Biochemist: The target is aspartate racemase from Alteromonadales, possibly just one domain of it: MRTRNTINFIIDKYKAAGATSIIPCNSVRFVSDFIGELPERWESYDRDKLIKAVREICELGVTKGKLKRKREKNSKGYIYLIIS

The starting design is an 80-residue minibinder: SDDDDFDDDDDFFLALVFLLIYLFRNTAAKNSPSEKYNILSSIYSEVMSAFAEDGVEDPELYEFISDIFQRMFRKLREEA

Co-folded model of the target and the binder:
């Protein structure tokens, strides 16, 4: 059971930074590219599972009225717009 | 047996950390090295506080998050 404070914390950070959207598949890919290599003991973490987890966090944000789901054309994913 | 479910705390909290690191990369890119370091330190502190408030008791998760942030701090020192 995840707390509402964690979801609000993330969305508030995105708002404060001037972001208008969250794109789950891009966030996982960019972090992996930024770090370069994940630590060997965590090699078993599946990127698809992490993308699914980010998407589920965003869906909780939609349920709470903090995000609005928008289907991206020519893509299998969603864009999550931050409601200001 | 738990491989396909979202109930794994590691997956949930890793996703939160990855979202924060992605945000840091996108918003701090034009900051000075000392400003970047301060922003990253603040994010790390807030992540650790949020996990403690949520009652996260997974030593391996805490160690993994710390390792990720240590790698990011090292990258900032190399760019300075």
């Amino acid at each position: 059971m995840r707390t509402r404070n964690t979801i609000n914390f993330i969305i508030d950070k995105y708002k404060a930074a001037g972001a208008t959207s969250i794109i789950p598949c891009n966030s996982v890919r960019f972090v992996s590219d930024f770090i370069g290599e994940l630590p060997e003991r965590w090699e078993s973490y599946d990127r698809d599972k992490l993308i699914k987890a980010v998407r589920e966090i965003c869906e909780l944000g939609v349920t709470k009225g903090k995000l609005k789901r928008k289907r991206e054309k020519n893509s299998k994913g969603y864009i999550y717009l931050i409601i200001s | 047996s738990d491989d396909d479910d979202f109930d794994d705390d590691d997956d949930f909290f890793l996703a939160l950390v990855f979202l924060l690191i992605y945000l840091f990369r996108n918003t701090a890119a034009k900051n000075s090295p000392s400003e970047k370091y301060n922003i990253l330190s603040s994010i790390y502190s807030e992540v650790m506080s949020a996990f403690a408030e949520d009652g996260v008791e997974d030593p391996e998760l805490y160690e993994f998050i710390s390792d990720i942030f240590q790698r990011m701090f090292r990258k900032l020192r190399e760019e300075a």

Where do they meet?

Structural biologist: The binder's first helix lies against a largely hydrophobic target surface that includes Ile10, Tyr14, Val31, Leu50, Val54 and Ile57. Its second helix reaches target Phe9 and Lys13, and its third covers target Phe34, Pro39 and Trp42. Every structure and binding effect here is computed, not measured.

Biochemist: What do the binder mutations Phe18His, Ala50His and Asp54Gln do?

Structural biologist: They are predicted to improve binding, and become the baseline. His18 keeps the phenylalanine's packing and adds a hydrogen bond to target Tyr45. In the second helix, His50 reaches target Asn5, Thr6 and Phe9, which alanine did not. It takes over the hydrogen bond to Thr6 as Gln54 switches to Asn5. No single mutation can be credited.

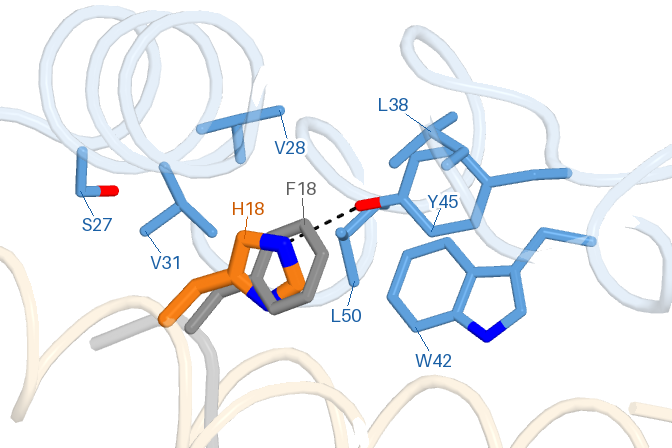
Phe18His near target Val28, Val31, Tyr45 and Leu50, with the old side chain gray, the new one orange and the target's residues blue. These views use one predicted model apiece and draw its polar contacts as dashes; only those that persist from model to model count as bonds in the text.

Biochemist: And Leu20Gly with Phe64Tyr?

Structural biologist: Predicted binding is reduced, and no reliable complex emerges. Leu20 rested on target Phe9 and Lys13, and Phe64 on target Pro39, Arg41 and Trp42. Glycine removes a side chain and tends to destabilize helices, but either mutation could be responsible.

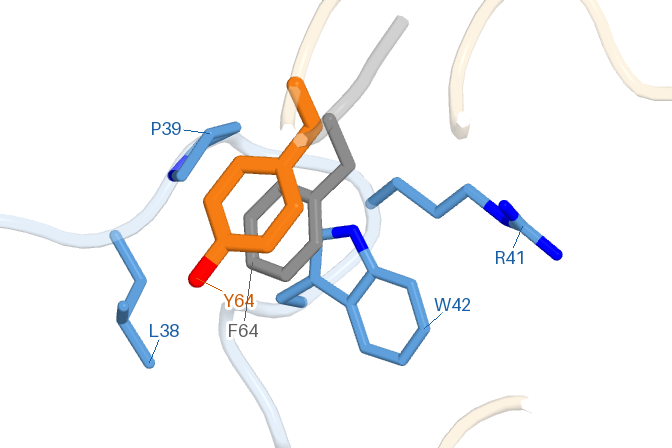
Phe64Tyr beside target Pro39, Arg41 and Trp42.

Biochemist: What about Asp9Thr and Phe12Tyr in the first helix?

Structural biologist: Predicted binding is essentially unchanged, so the baseline stays. Asp9 only grazed target Arg2, so threonine has little to lose. Tyr12 keeps target Ile57 but lets go of Thr3 and Thr6, while binder Phe6 picks up Thr3.

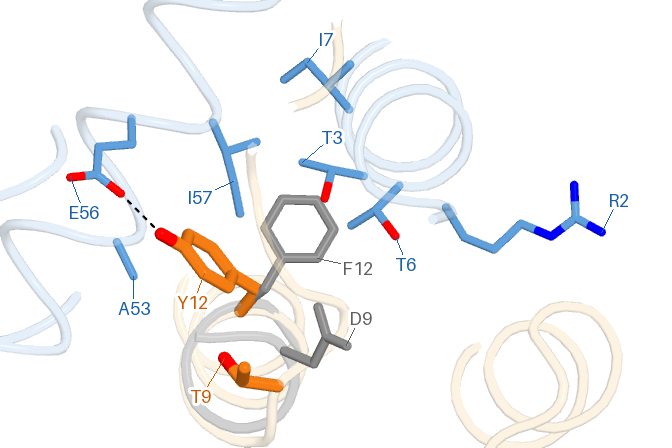
Phe12Tyr and Asp9Thr near target Arg2, Thr3, Thr6 and Ile57.

Biochemist: Glu46Tyr together with Phe64Asp?

Structural biologist: That design is less likely to bind, by the model, and its placement is uncertain. Tyrosine cannot reproduce Glu46's salt bridge to target Lys13, and aspartate puts a charge where a ring met target Pro39 and Trp42. Either could be costly.

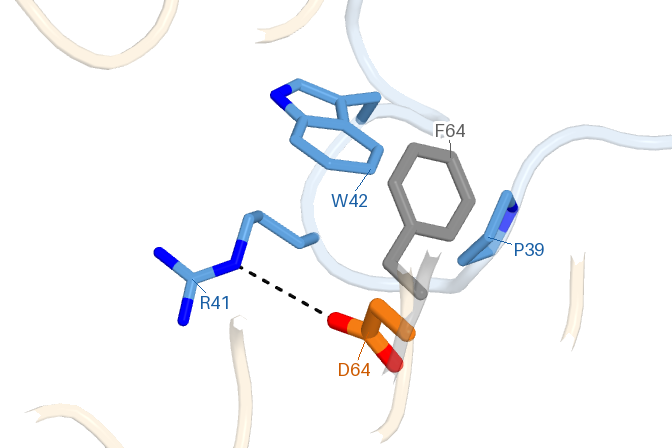
Phe64Asp with target Pro39, Arg41 and Trp42.

Biochemist: How do Leu14Phe, Glu63Pro and Phe64Tyr fare?

Structural biologist: They are predicted to impair binding. Phe14 touches more than leucine did, including target Leu38 and Tyr45, but Pro63 and Tyr64 both lose target Arg41. Proline may also distort the third helix, so the extra packing cannot be judged separately.

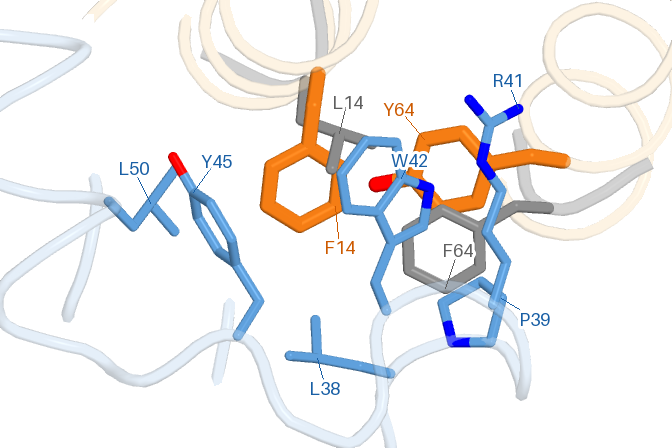
Phe64Tyr and Leu14Phe among target Leu38, Pro39, Trp42 and Tyr45.

Biochemist: Phe12Ile with Phe64Met?

Structural biologist: Predicted binding is greatly improved, and both enter the baseline. Each touches less than the ring it replaces: Ile12 keeps target Thr3 and Thr6, and Met64 keeps target Trp42. Meanwhile binder Leu14 settles on target Leu50, and binder Ile68 on target Ile35. Slimmer hydrophobic side chains may let the helices seat better, though their shares are unknown.

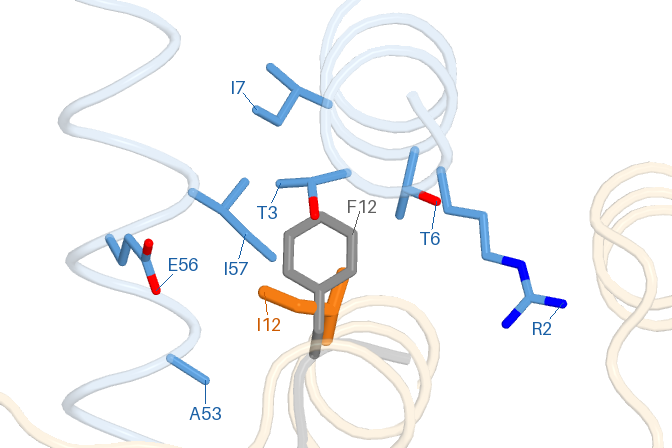
Phe12Ile near target Thr3, Thr6 and Ile57.

Biochemist: What happens with Leu19Trp and His50Gln?

Structural biologist: The design is far less likely to bind, by the model, and finds no dependable position. Leu19 sat among target Ile10, Tyr14 and Val54, where tryptophan may be too bulky. Replacing His50 also puts its packing and its hydrogen bond to target Thr6 at risk.

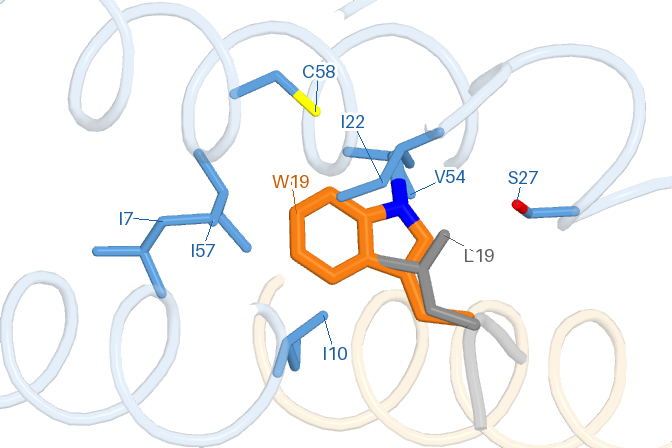
Leu19Trp among target Ile10, Ile22, Val54 and Ile57.

Biochemist: And Asp11Leu with Tyr22Phe?

Structural biologist: These are predicted to improve binding and are carried forward. Leu11 meets target Ala53 as aspartate did, but without a charge. Phe22 keeps target Asn26, Ser27 and Phe30 and adds Val31. Both plausibly suit their nonpolar neighbors better. Binder Asp7 also gains hydrogen bonds to the backbone of target Arg2 and Thr3.

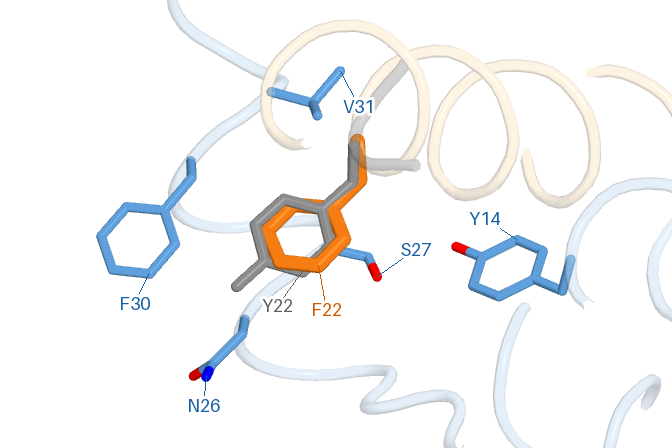
Tyr22Phe beside target Asn26, Ser27, Phe30 and Val31.

Biochemist: What of Arg25Glu and Ile43Tyr?

Structural biologist: Predicted binding is reduced. Arg25 lay against target Phe34, a contact the shorter, negative glutamate loses. Neither isoleucine nor tyrosine at binder position 43 holds a steady contact here. The binder shifts, bringing its Asp5 close to the like-charged target Glu56.

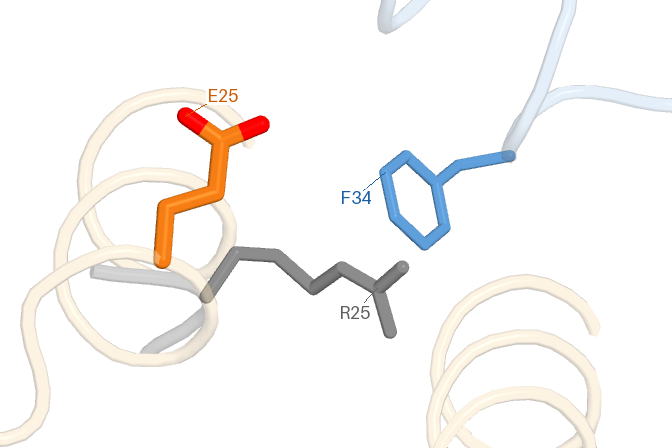
Arg25Glu next to target Phe34.

Biochemist: Ala15Asn, Glu60Lys and Lys75Arg?

Structural biologist: Together they are predicted to impair binding severely. Ala15 nestled against target Val54 and Ile57; asparagine loses Val54 and hydrogen-bonds to the backbone of target Ala53. Lys60 forfeits a salt bridge to target Arg41, while Arg75 stays on target Phe34, as lysine did.

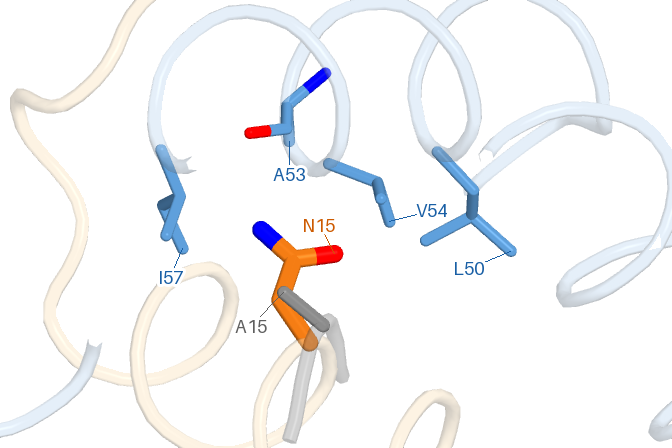
Ala15Asn near target Ala53, Val54 and Ile57.

Biochemist: And Ala15Asn alone?

Structural biologist: Predicted binding is sharply reduced, so this mutation suffices for a large loss. The same hydrogen bond forms, target Val54 is again lost, and the binder moves. A larger, polar side chain probably fits poorly in this tight hydrophobic spot.

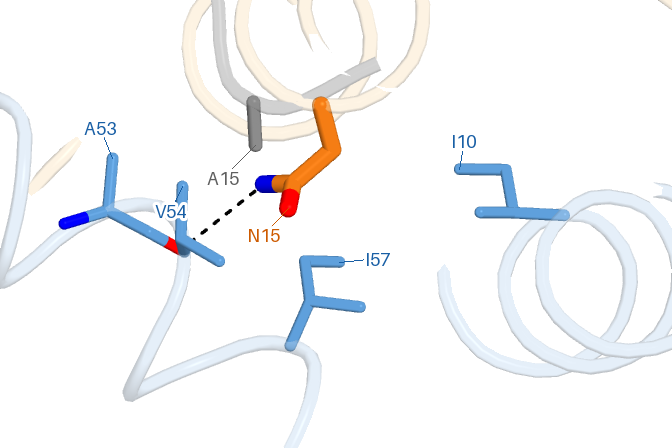
Ala15Asn with target Ile10, Ala53, Val54 and Ile57.

Biochemist: How about Leu14Gly, Leu20Phe and Gly55Ala?

Structural biologist: That design is much less likely to bind, by the model. Gly14 gives up leucine's packing on target Leu38, Trp42, Tyr45 and Leu50. Phe20 loses target Lys13, Ala55 loses a faint touch on target Arg2, and the binder shifts. The emptied space at position 14 is a likely cause, though not isolated.

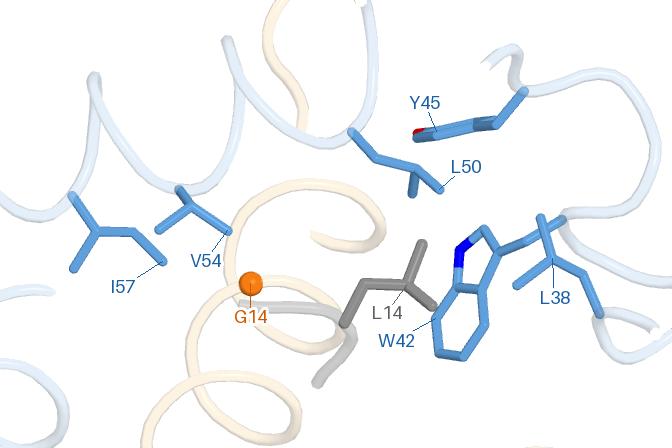
Leu14Gly near target Leu38, Trp42, Tyr45 and Leu50.

Biochemist: What does Ile43Tyr do by itself?

Structural biologist: It is predicted to improve binding and joins the baseline. The tyrosine now reaches target Lys13, whose long side chain can lie along a ring. Binder Phe6 gains target Tyr45, Lys49 and Lys52, while binder Asp7 loses its hydrogen bonds. This points to Arg25Glu as the liability in the earlier pair.

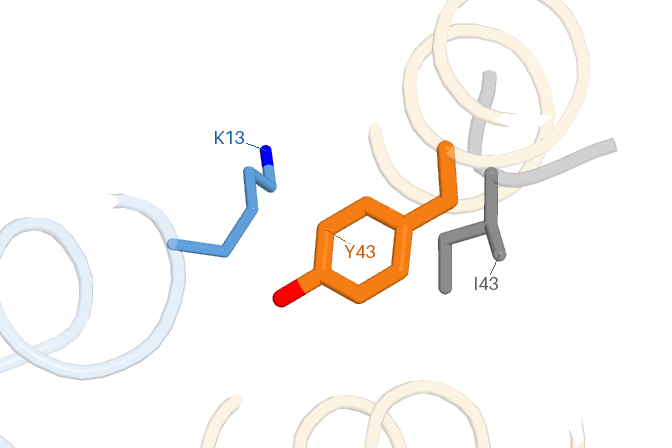
Ile43Tyr beside target Lys13.

Biochemist: And Arg71Leu, in the third helix?

Structural biologist: Predicted binding is greatly reduced. Arg71 donated hydrogen bonds to the backbone of target Ile35 and Glu37. Leucine packs on target Phe34, Glu37 and Leu38, but its side chain cannot make those bonds, and the binder slips out of position.

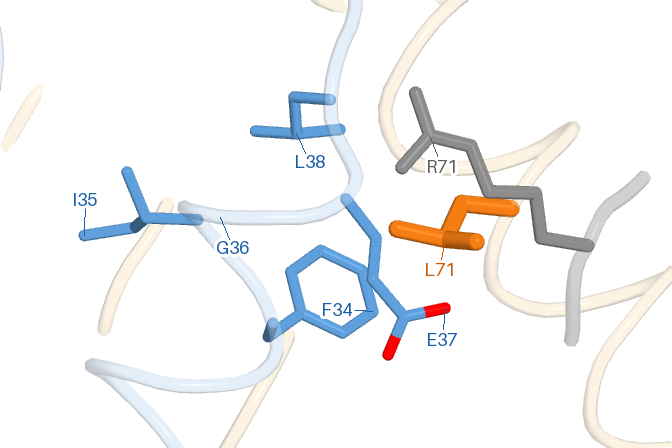
Arg71Leu near target Phe34, Ile35, Glu37 and Leu38.

Biochemist: What about Ala15Asn with Tyr43 in place?

Structural biologist: It is still predicted to impair binding heavily. Asparagine keeps target Ile57 and bonds to the Ala53 backbone, but binder Leu11 and Leu16 lose target Thr3 and Thr6, respectively. The larger residue seems to disturb its neighbors.

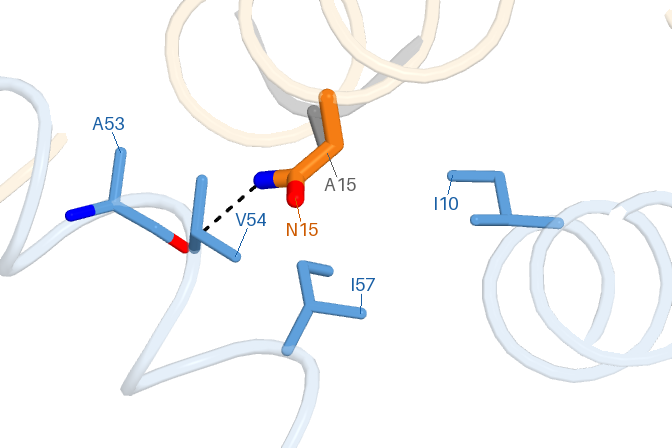
Ala15Asn among target Ile10, Ala53, Val54 and Ile57.

Biochemist: Ile21Trp?

Structural biologist: The design is less likely to bind, by the model. Tryptophan keeps isoleucine's contacts with target Val31 and Phe34 and adds Phe30, yet binder Phe6 loses target Lys49 and Lys52. The bulk may nudge the helix, but the local contacts don't explain the result.

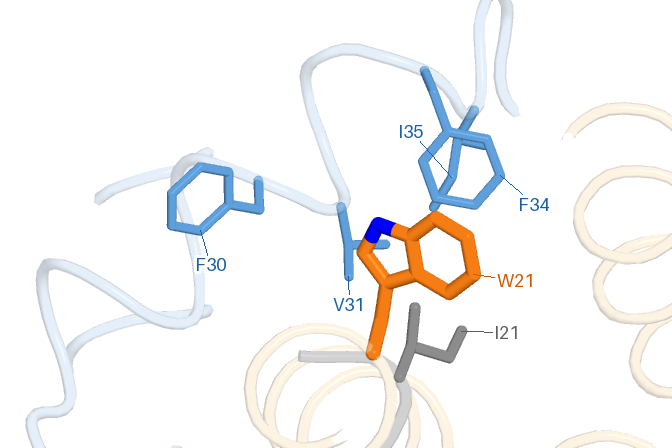
Ile21Trp beside target Phe30, Val31 and Phe34.

Biochemist: And Ala15Asn combined with Arg25Glu?

Structural biologist: Predicted binding is strongly reduced. Asn15 adds target Ile10 and its usual hydrogen bond, while Glu25 keeps target Phe30 but loses Phe34. Binder Leu14 also comes off target Trp42. Asn15 alone could account for a loss this large.

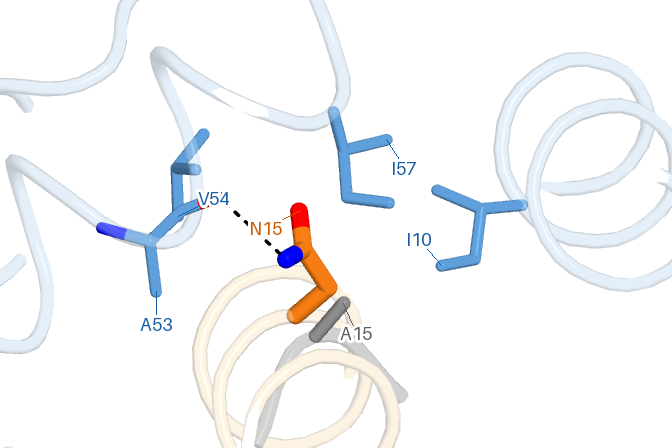
Ala15Asn close to target Ile10, Ala53 and Ile57.

Biochemist: What does Arg71Ala do?

Structural biologist: It is predicted to impair binding, though less than leucine did. Alanine touches target Phe34 but likewise loses the backbone hydrogen bonds, which suggests they matter. Leucine's bulk may have added a further penalty.

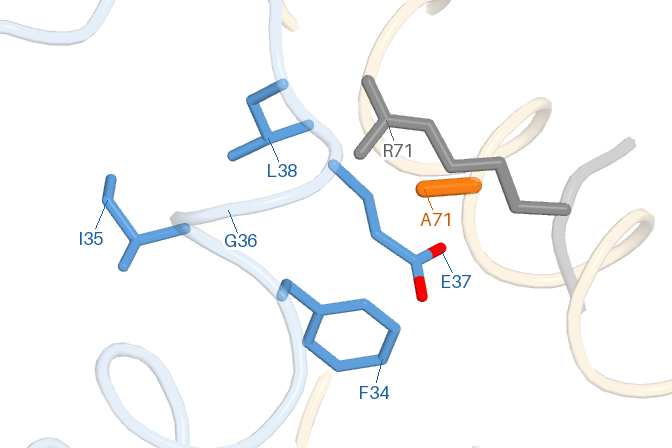
Arg71Ala near target Phe34, Ile35 and Glu37.

Biochemist: Which design is best overall?

Structural biologist: The one carrying Asp11Leu, Phe12Ile, Phe18His, Tyr22Phe, Ile43Tyr, Ala50His, Asp54Gln and Phe64Met. Its predicted binding is greatly improved over the start, and its interface is modelled with confidence. Its sequence is: SDDDDFDDDDLIFLALVHLLIFLFRNTAAKNSPSEKYNILSSYYSEVMSHFAEQGVEDPELYEMISDIFQRMFRKLREEA

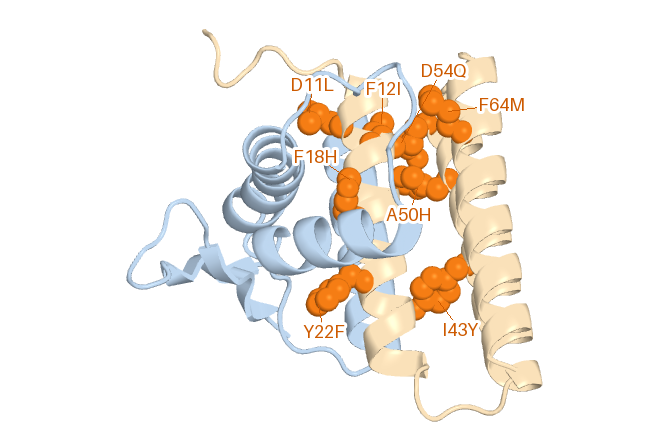
The whole final complex, with the target pale blue, the binder pale orange and side chains that differ from the start as orange spheres.

Biochemist: So what does this target want from a binder?

Structural biologist: The predictions favor a closely fitting hydrophobic first helix. That means small Ala15 against target Ile57, Leu14 on target Trp42 and Leu50, Leu19 by target Ile10 and Val54, and Ile21 and Phe22 around target Val31. Aliphatic residues at binder positions 11, 12 and 64, and histidine at 18, are favored too, though only as parts of combinations.

Around that core, the model prefers Tyr43 and Glu46 on target Lys13, His50 and Gln54 bonding to target Thr6 and Asn5, Arg25 against target Phe34, and Arg71 bonding to the backbone of target Ile35 and Glu37.

The predictions argue most clearly against asparagine at binder position 15, tryptophan at 21 and removing Arg71. Glutamate at 25 also looks unfavorable and, less certainly, so do glycine at 14 or 20, tryptophan at 19, and tyrosine or aspartate at 64.